Recognition of a Dictyosteliales Rab GTPase by a Minibinder

A phenylalanine projected from a helix of the target, a Rab GTPase from Dictyosteliales, and formed a nonpolar patch with a leucine on a nearby strand. Lysines, serines and threonines bordered the patch, against which a 68-residue minibinder laid its first helix. All structures and outcomes described here were computed rather than measured, and real binding may differ.

Target sequence: MATSISSCDITLKILIVGDPSIGKSSLIWRMSENIFPTLEQANINMANSVKSKAIQFGRKQILLKFLDTAGQERFRTISRSFYSTTDIIILSYDQSNQSSFDHLTQWYTEVQRYAKKDCYIALASTKKESTQQVVNPSTAQNFANEKGISFIETSAASGEGVDELVQLVVKGAGEKLYSEENWTKLRVKANENPNSKGTRGGTQSEPRKTGFCQIL

Starting binder sequence: SEEVYLFLLIFFFFFSDEFNQQEFLAWFKQQEEEGASDQEIYERFYDKFGHKFSDESLEEFVEIVRAQ

The predicted pose of the binder on its target:
Amino acid sequence: MATSISSCDITLKILIVGDPSIGKSSLIWRMSENIFPTLEQANINMANSVKSKAIQFGRKQILLKFLDTAGQERFRTISRSFYSTTDIIILSYDQSNQSSFDHLTQWYTEVQRYAKKDCYIALASTKKESTQQVVNPSTAQNFANEKGISFIETSAASGEGVDELVQLVVKGAGEKLYSEENWTKLRVKANENPNSKGTRGGTQSEPRKTGFCQIL
Amino acid sequence: SEEVYLFLLIFFFFFSDEFNQQEFLAWFKQQEEEGASDQEIYERFYDKFGHKFSDESLEEFVEIVRAQ
Repeated sequence: MATSISSCDITLKILIVGDPSIGKSSLIWRMSENIFPTLEQANINMANSVKSKAIQFGRKQILLKFLDTAGQERFRTISRSFYSTTDIIILSYDQSNQSSFDHLTQWYTEVQRYAKKDCYIALASTKKESTQQVVNPSTAQNFANEKGISFIETSAASGEGVDELVQLVVKGAGEKLYSEENWTKLRVKANENPNSKGTRGGTQSEPRKTGFCQIL
Repeated sequence: SEEVYLFLLIFFFFFSDEFNQQEFLAWFKQQEEEGASDQEIYERFYDKFGHKFSDESLEEFVEIVRAQ
């Protein structure tokens, strides 16, 4: 029986970033459902861009929420909001597509500009199974070393590297969150945004004097 | 519009632990059938589902909508 989403101790929000059509949605399918999607499943729509999975990490049950930024380019303001609330960012490129690697600097710059300071960042390649490899893994490792982040090659089709990627990013984010000091700071920051203002159960604790209509 | 649908779906999924996809899709379809404008849909979303978000998430929602 799958772990219930409502029973998880914490939620980690994972944003997968990179050029469109590099296999981000297929990677999300593998990470969340442990399958490689059919062509119909892989067709771009909102259902393919968001997935969740409950996992056990140590003594905690963790809900992972995955978001693919594919198709979100026209919502640039929205991207800033997602970065600032994201716990884990996976920068991604396609090993068979040099242009997708060349654009990583631009993606990394955007992530650095808008991500919260305790966000965990990792680099992942997609399509490790491709017979048309054009990006040398050592070049990607050098990029990752330069930025002080980890690099993992993955294949959504075969599953190679995917579990390793999930374990890596959850561990990295957990180490930032799990220490009492970092956990307290993150809970205060994340909970000051949602919970630290007196722990509200969704009920308005004060009148919304700046209600949605008034602000607009 | 499709852009409003995509934004609300992703925002609800990502920023709320109480997301129910069937409820949201039915609600959104009803707004389109009623001929609601994009702005009306944002306002109705806030009113109907706002209680499922933290104050910080609602502030973010408003800022994103105003920036459009």

At the outset, binder Ile10 touched both patch residues, target Phe82 and Leu67. The binder's Phe13 and Phe14 rested on the target's strands, while its Phe15 met target Phe82 and Thr85. Each variant was made from the best design so far, called the reference, and compared with it.

(1) Tryptophan in place of binder Phe14 was predicted to be beneficial. The phenylalanine had lain against target Lys13 and Leu67. Tryptophan kept both, reached target Phe82 and Thr86, and added a hydrogen bond to Thr85 and a backbone hydrogen bond to Lys13 as the binder shifted. Its larger ring, with a polar NH, probably suited a nonpolar hollow edged by hydroxyl groups. This variant became the reference.

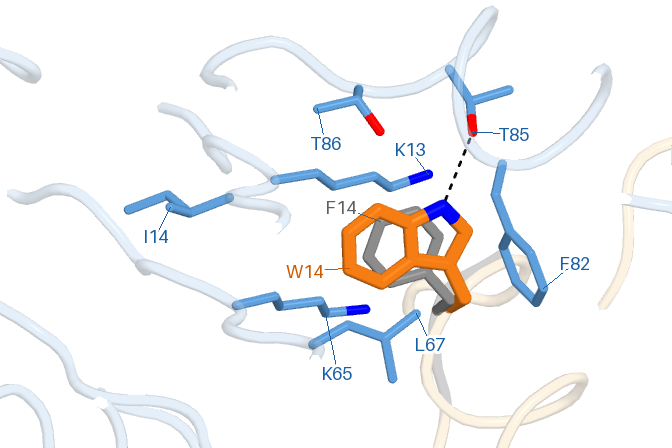
Tryptophan (orange) in place of Phe14 (gray), with target residues including Lys13, Leu67, Phe82 and Thr85 in blue. The close-ups each come from a single predicted structure, whose polar contacts are dashed; the text counts only contacts that most of the models share.

(2) Aspartate in place of binder Trp14, with methionine in place of Asp17, was predicted to be severely damaging. No reliable binding arrangement emerged. Loop residue Asp17 had only grazed target Lys65, so exchanging the large ring for a charge beside nonpolar groups was the likelier cause, although the replacements were not separated.

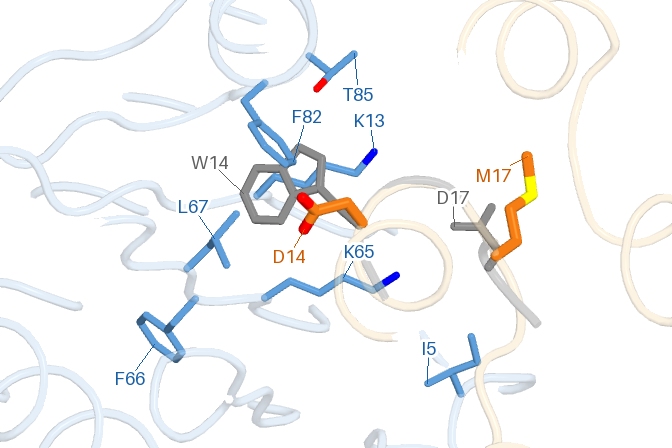
Aspartate in place of Trp14 and methionine in place of Asp17, overlaid on the earlier pose near target Lys13, Lys65, Leu67 and Phe82.

(3) Asparagine in place of binder Ser54 was predicted to be neutral. Neither polar side chain made lasting contact with the target from this loop, and serine was retained.

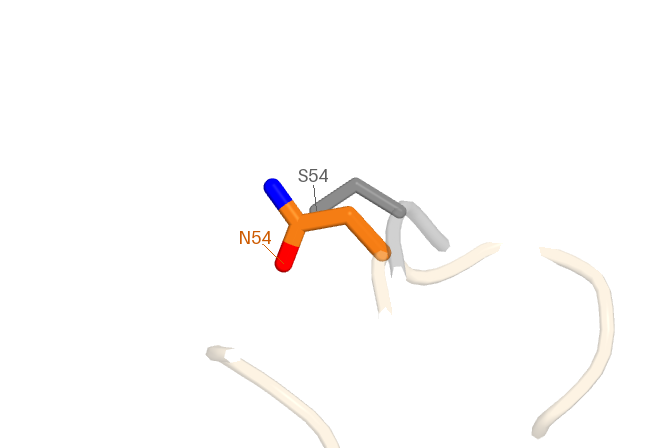
Asparagine in place of Ser54, with no target residue near enough to draw.

(4) The calculation neither favored nor disfavored serine in place of binder Glu2 together with aspartate in place of Glu56. Position 2 gave up its contact with target Met46, while position 56, in the fourth helix, remained unengaged. The binder shifted and its Leu6 met target Gln72, perhaps offsetting the loss. The reference stood.

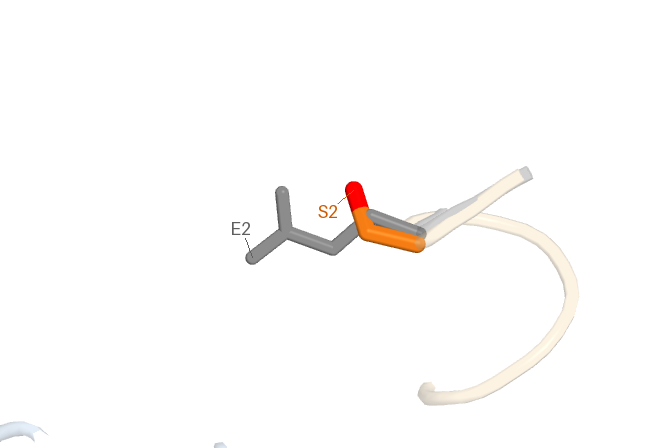
Serine in place of Glu2, with the old binder overlaid on the new pose and no target residue close enough to show.

(5) With histidine in place of binder Ser16 and serine in place of Phe19, the design underperformed in silico. Both positions lay in the loop after the first helix. His16 preserved the backbone hydrogen bond to target Lys65, and Ser19 touched target Ile5, whereas phenylalanine had lacked a steady partner. Elsewhere, target Arg74 lost its salt bridge to binder Glu3 and its contacts with binder Phe7 and Tyr42. The cost may therefore have been indirect. Neither replacement was kept.

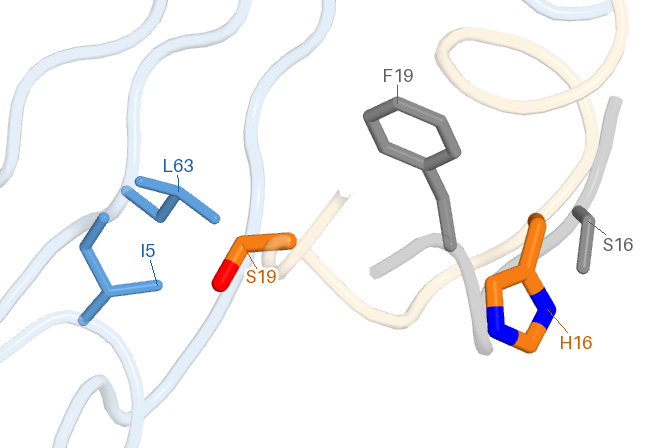
Histidine in place of Ser16 and serine in place of Phe19 near target Ile5 and Leu63, with the old binder overlaid on the new pose.

(6) Isoleucine in place of binder Phe7 and phenylalanine in place of Tyr42 were predicted to be tolerated. In a shifted pose, position 7 traded target Arg74 and Phe75 for Ile78. Position 42, in the third helix, lost its hydroxyl and its hydrogen bond to target Arg74, and settled against target Phe212. These exchanges apparently balanced, and the reference was unchanged.

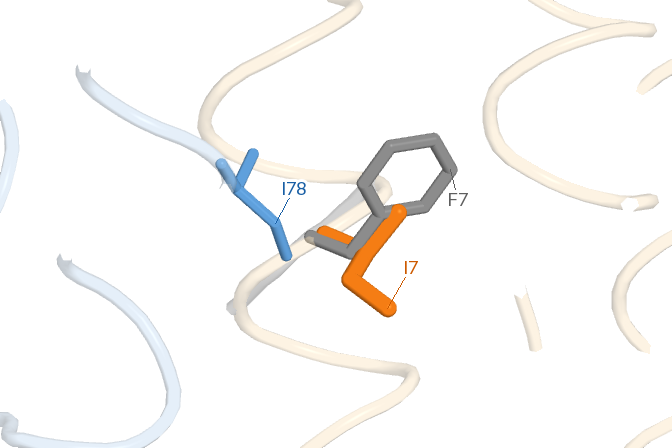
Isoleucine in place of Phe7 beside target Ile78, with the old binder overlaid on the new pose.

(7) Aspartate in place of binder Trp14, paired with leucine in place of Glu60, was strongly disfavored by the calculation. The binder could not be placed with confidence. Leucine could not reproduce the glutamate's hydrogen bond from the fourth helix to target Ser81, but suspicion fell mainly on Asp14, which was shared with variant 2.

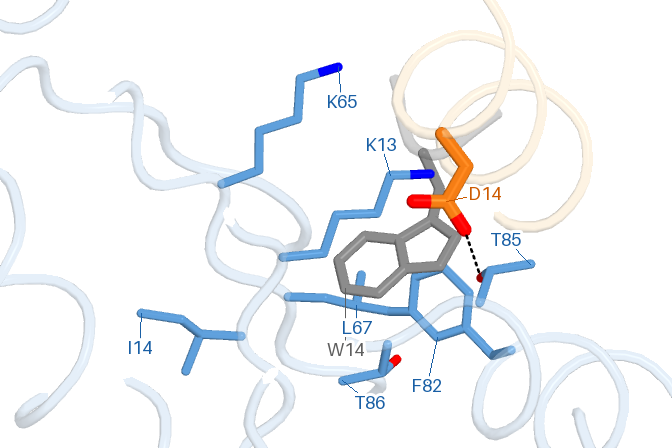
Aspartate in place of Trp14 among target Lys13, Leu67, Phe82, Thr85 and Thr86.

(8) Isoleucine in place of both Trp14 and Asp17 of the binder was predicted to weaken binding greatly. Again the complex was poorly defined. Nonpolar character alone seemed insufficient at position 14, where a short, branched chain could hardly span target Lys13, Leu67 and Phe82, though the loop replacement may have contributed.

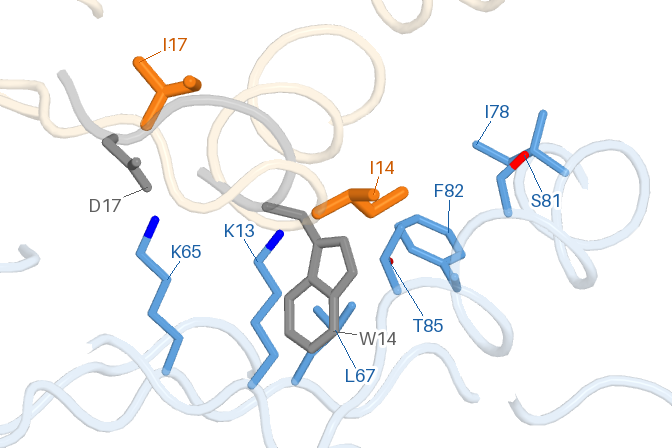
Isoleucine in place of Trp14 and Asp17, overlaid on the earlier pose near target Lys13, Lys65, Leu67 and Phe82.

(9) Methionine in place of binder Trp14 was predicted to be deleterious. In a shifted pose it still touched target Lys13, Leu67 and Thr85 and kept the backbone hydrogen bond. However, it lost target Phe82, Thr86 and the hydrogen bond to Thr85. This single replacement suggested that a slender, flexible chain filled the hollow less well than the broad indole ring. Tryptophan stayed.

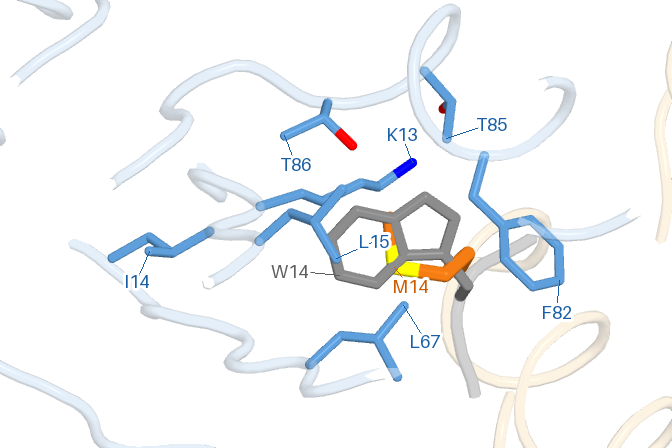
Methionine in place of Trp14 among target Lys13, Leu67, Phe82 and Thr85.

(10) Tyrosine in place of binder Phe13 performed on a par with the reference in silico. The ring remained against target Val50 and Lys65, and new hydrogen bonds reached the backbone of target Lys51 and Phe66. These may only have repaid the cost of stripping water from the hydroxyl. Tyrosine was not adopted.

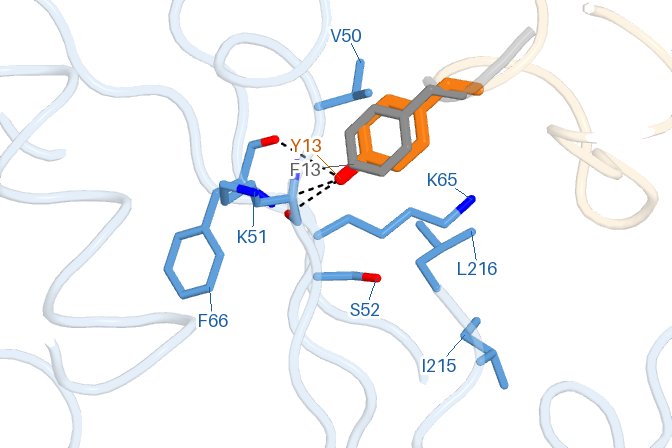
Tyrosine in place of Phe13 beside target Val50, Lys51, Lys65 and Phe66.

(11) For leucine in place of binder Phe7 with glutamate in place of Asp17, the prediction was neutral. Neither new side chain engaged the target steadily, and target Arg74 lost its contacts with binder positions 7 and 42. Binder Leu6 took over target Phe75 and reached Gln72, while binder Trp14 gained target Lys65, plausibly in compensation. The reference remained.

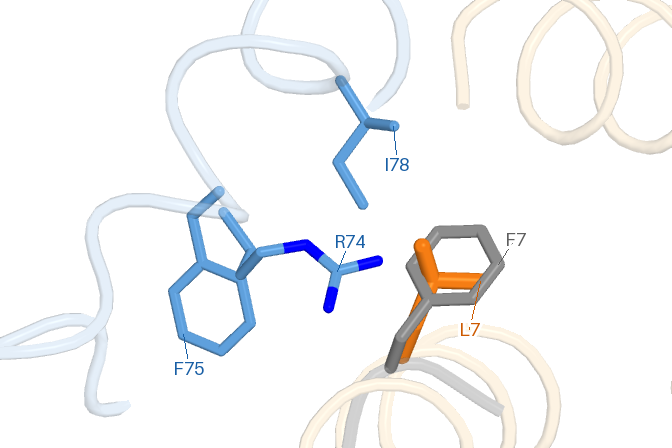
Leucine in place of Phe7 near target Arg74, Phe75 and Ile78.

(12) Tyrosine in place of both Leu6 and Phe13 of the binder was predicted to be tolerated, without advantage. Position 6 held target Met46 but released Ala47, and binder Tyr13 repeated the hydrogen bonds of variant 10. The extra bulk and polarity appeared to add little, and neither replacement was carried forward.

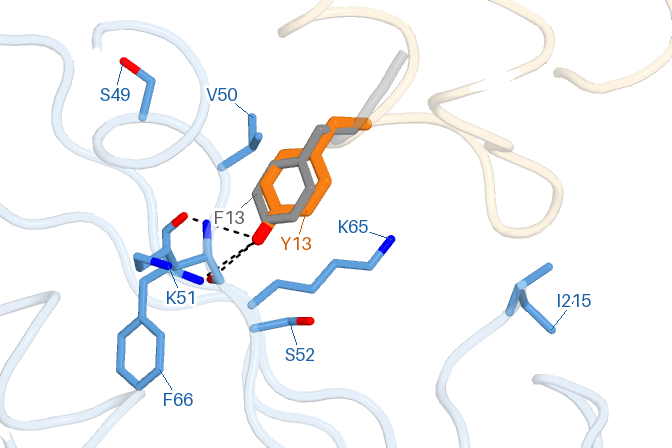
Tyrosine in place of Phe13 near target Ser49, Val50, Lys51, Lys65 and Phe66.

(13) A variant with arginine in place of binder Phe13 and serine in place of Trp14 underperformed by a wide margin in silico. No dependable pose was found. Both rings that had covered the target's strands were gone, and arginine may have been repelled by the lysines there, but the individual effects could not be distinguished.

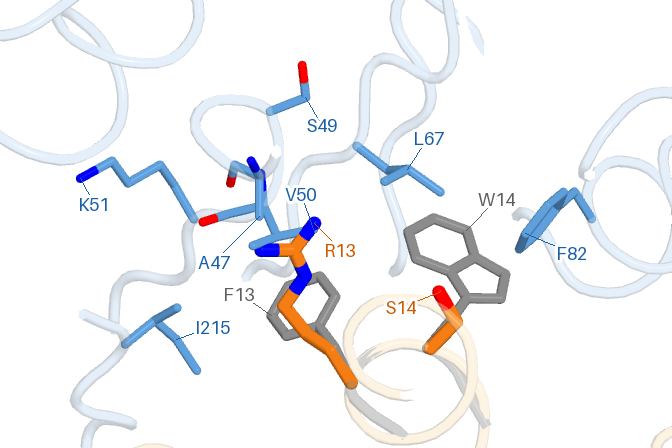
Arginine in place of Phe13 and serine in place of Trp14, overlaid on the earlier pose near target Val50, Lys51, Leu67 and Phe82.

(14) Phenylalanine in place of binder Tyr5, with lysine in place of Phe15, was predicted to be advantageous. Phe5 rested on target Met46, whereas tyrosine had made no steady contact in the reference. Binder Phe15 had leaned on target Ser81 and Phe82; lysine instead formed hydrogen bonds with the target's Ser81 backbone, Ser84 and Thr85. An ammonium group plausibly suited this oxygen-rich rim, although neither replacement was tested alone. As the binder shifted, its Trp14 gained target Lys65 and lost the hydrogen bond to Thr85. Both replacements entered the reference.

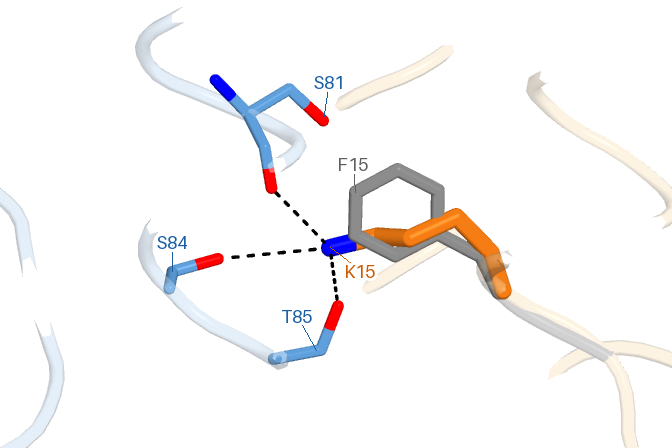
Lysine in place of Phe15 beside target Ser81, Ser84 and Thr85, with the old binder overlaid on the new pose.

(15) Glutamate in place of binder Ile10 and lysine in place of Glu59 were together favored by the calculation. Glu10 gave up target Phe75 but kept isoleucine's contacts with Ser49, Leu67 and Phe82, and added a hydrogen bond to Ser49. Its methylene groups presumably preserved the packing while its carboxylate found a polar partner. Binder Lys15 also gained a hydrogen bond to target Ser81. Position 59, in the fourth helix, had no steady contact before or after, though an effect of its charge reversal could not be excluded. Both replacements were kept.

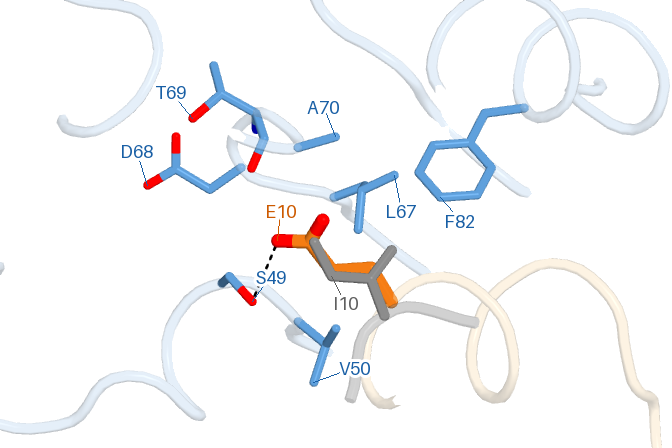
Glutamate in place of Ile10 among target Ser49, Leu67 and Phe82.

Variant 15 was the best design overall and far outperformed the start in silico, with a confidently predicted interface. It carried Phe5, Glu10, Trp14, Lys15 and Lys59 as replacements.

Final binder sequence: SEEVFLFLLEFFFWKSDEFNQQEFLAWFKQQEEEGASDQEIYERFYDKFGHKFSDESLKEFVEIVRAQ

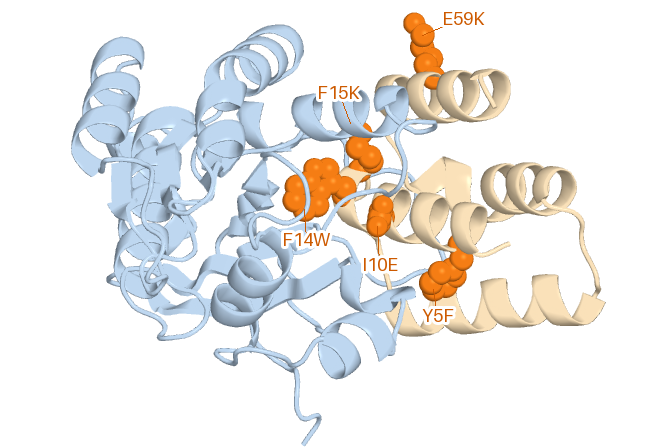
The final complex, with the target in pale blue, the binder in pale orange and side chains that differ from the start as orange spheres.

The predictions favored an interface carried by the binder's first helix and anchored by tryptophan at position 14, against target Lys13, Leu67 and Phe82. Beside it, position 13 accepted phenylalanine or tyrosine over target Val50 and Lys65, and nonpolar residues at positions 5 and 6 covered target Met46. On the evidence of paired replacements, the polar rim suited glutamate at position 10, facing target Ser49, and lysine at position 15, facing target Ser81, Ser84 and Thr85. Position 7 tolerated smaller nonpolar side chains. The changes to avoid were the combination of His16 and Ser19 in the binder's loop and, above all, a smaller or charged side chain at position 14.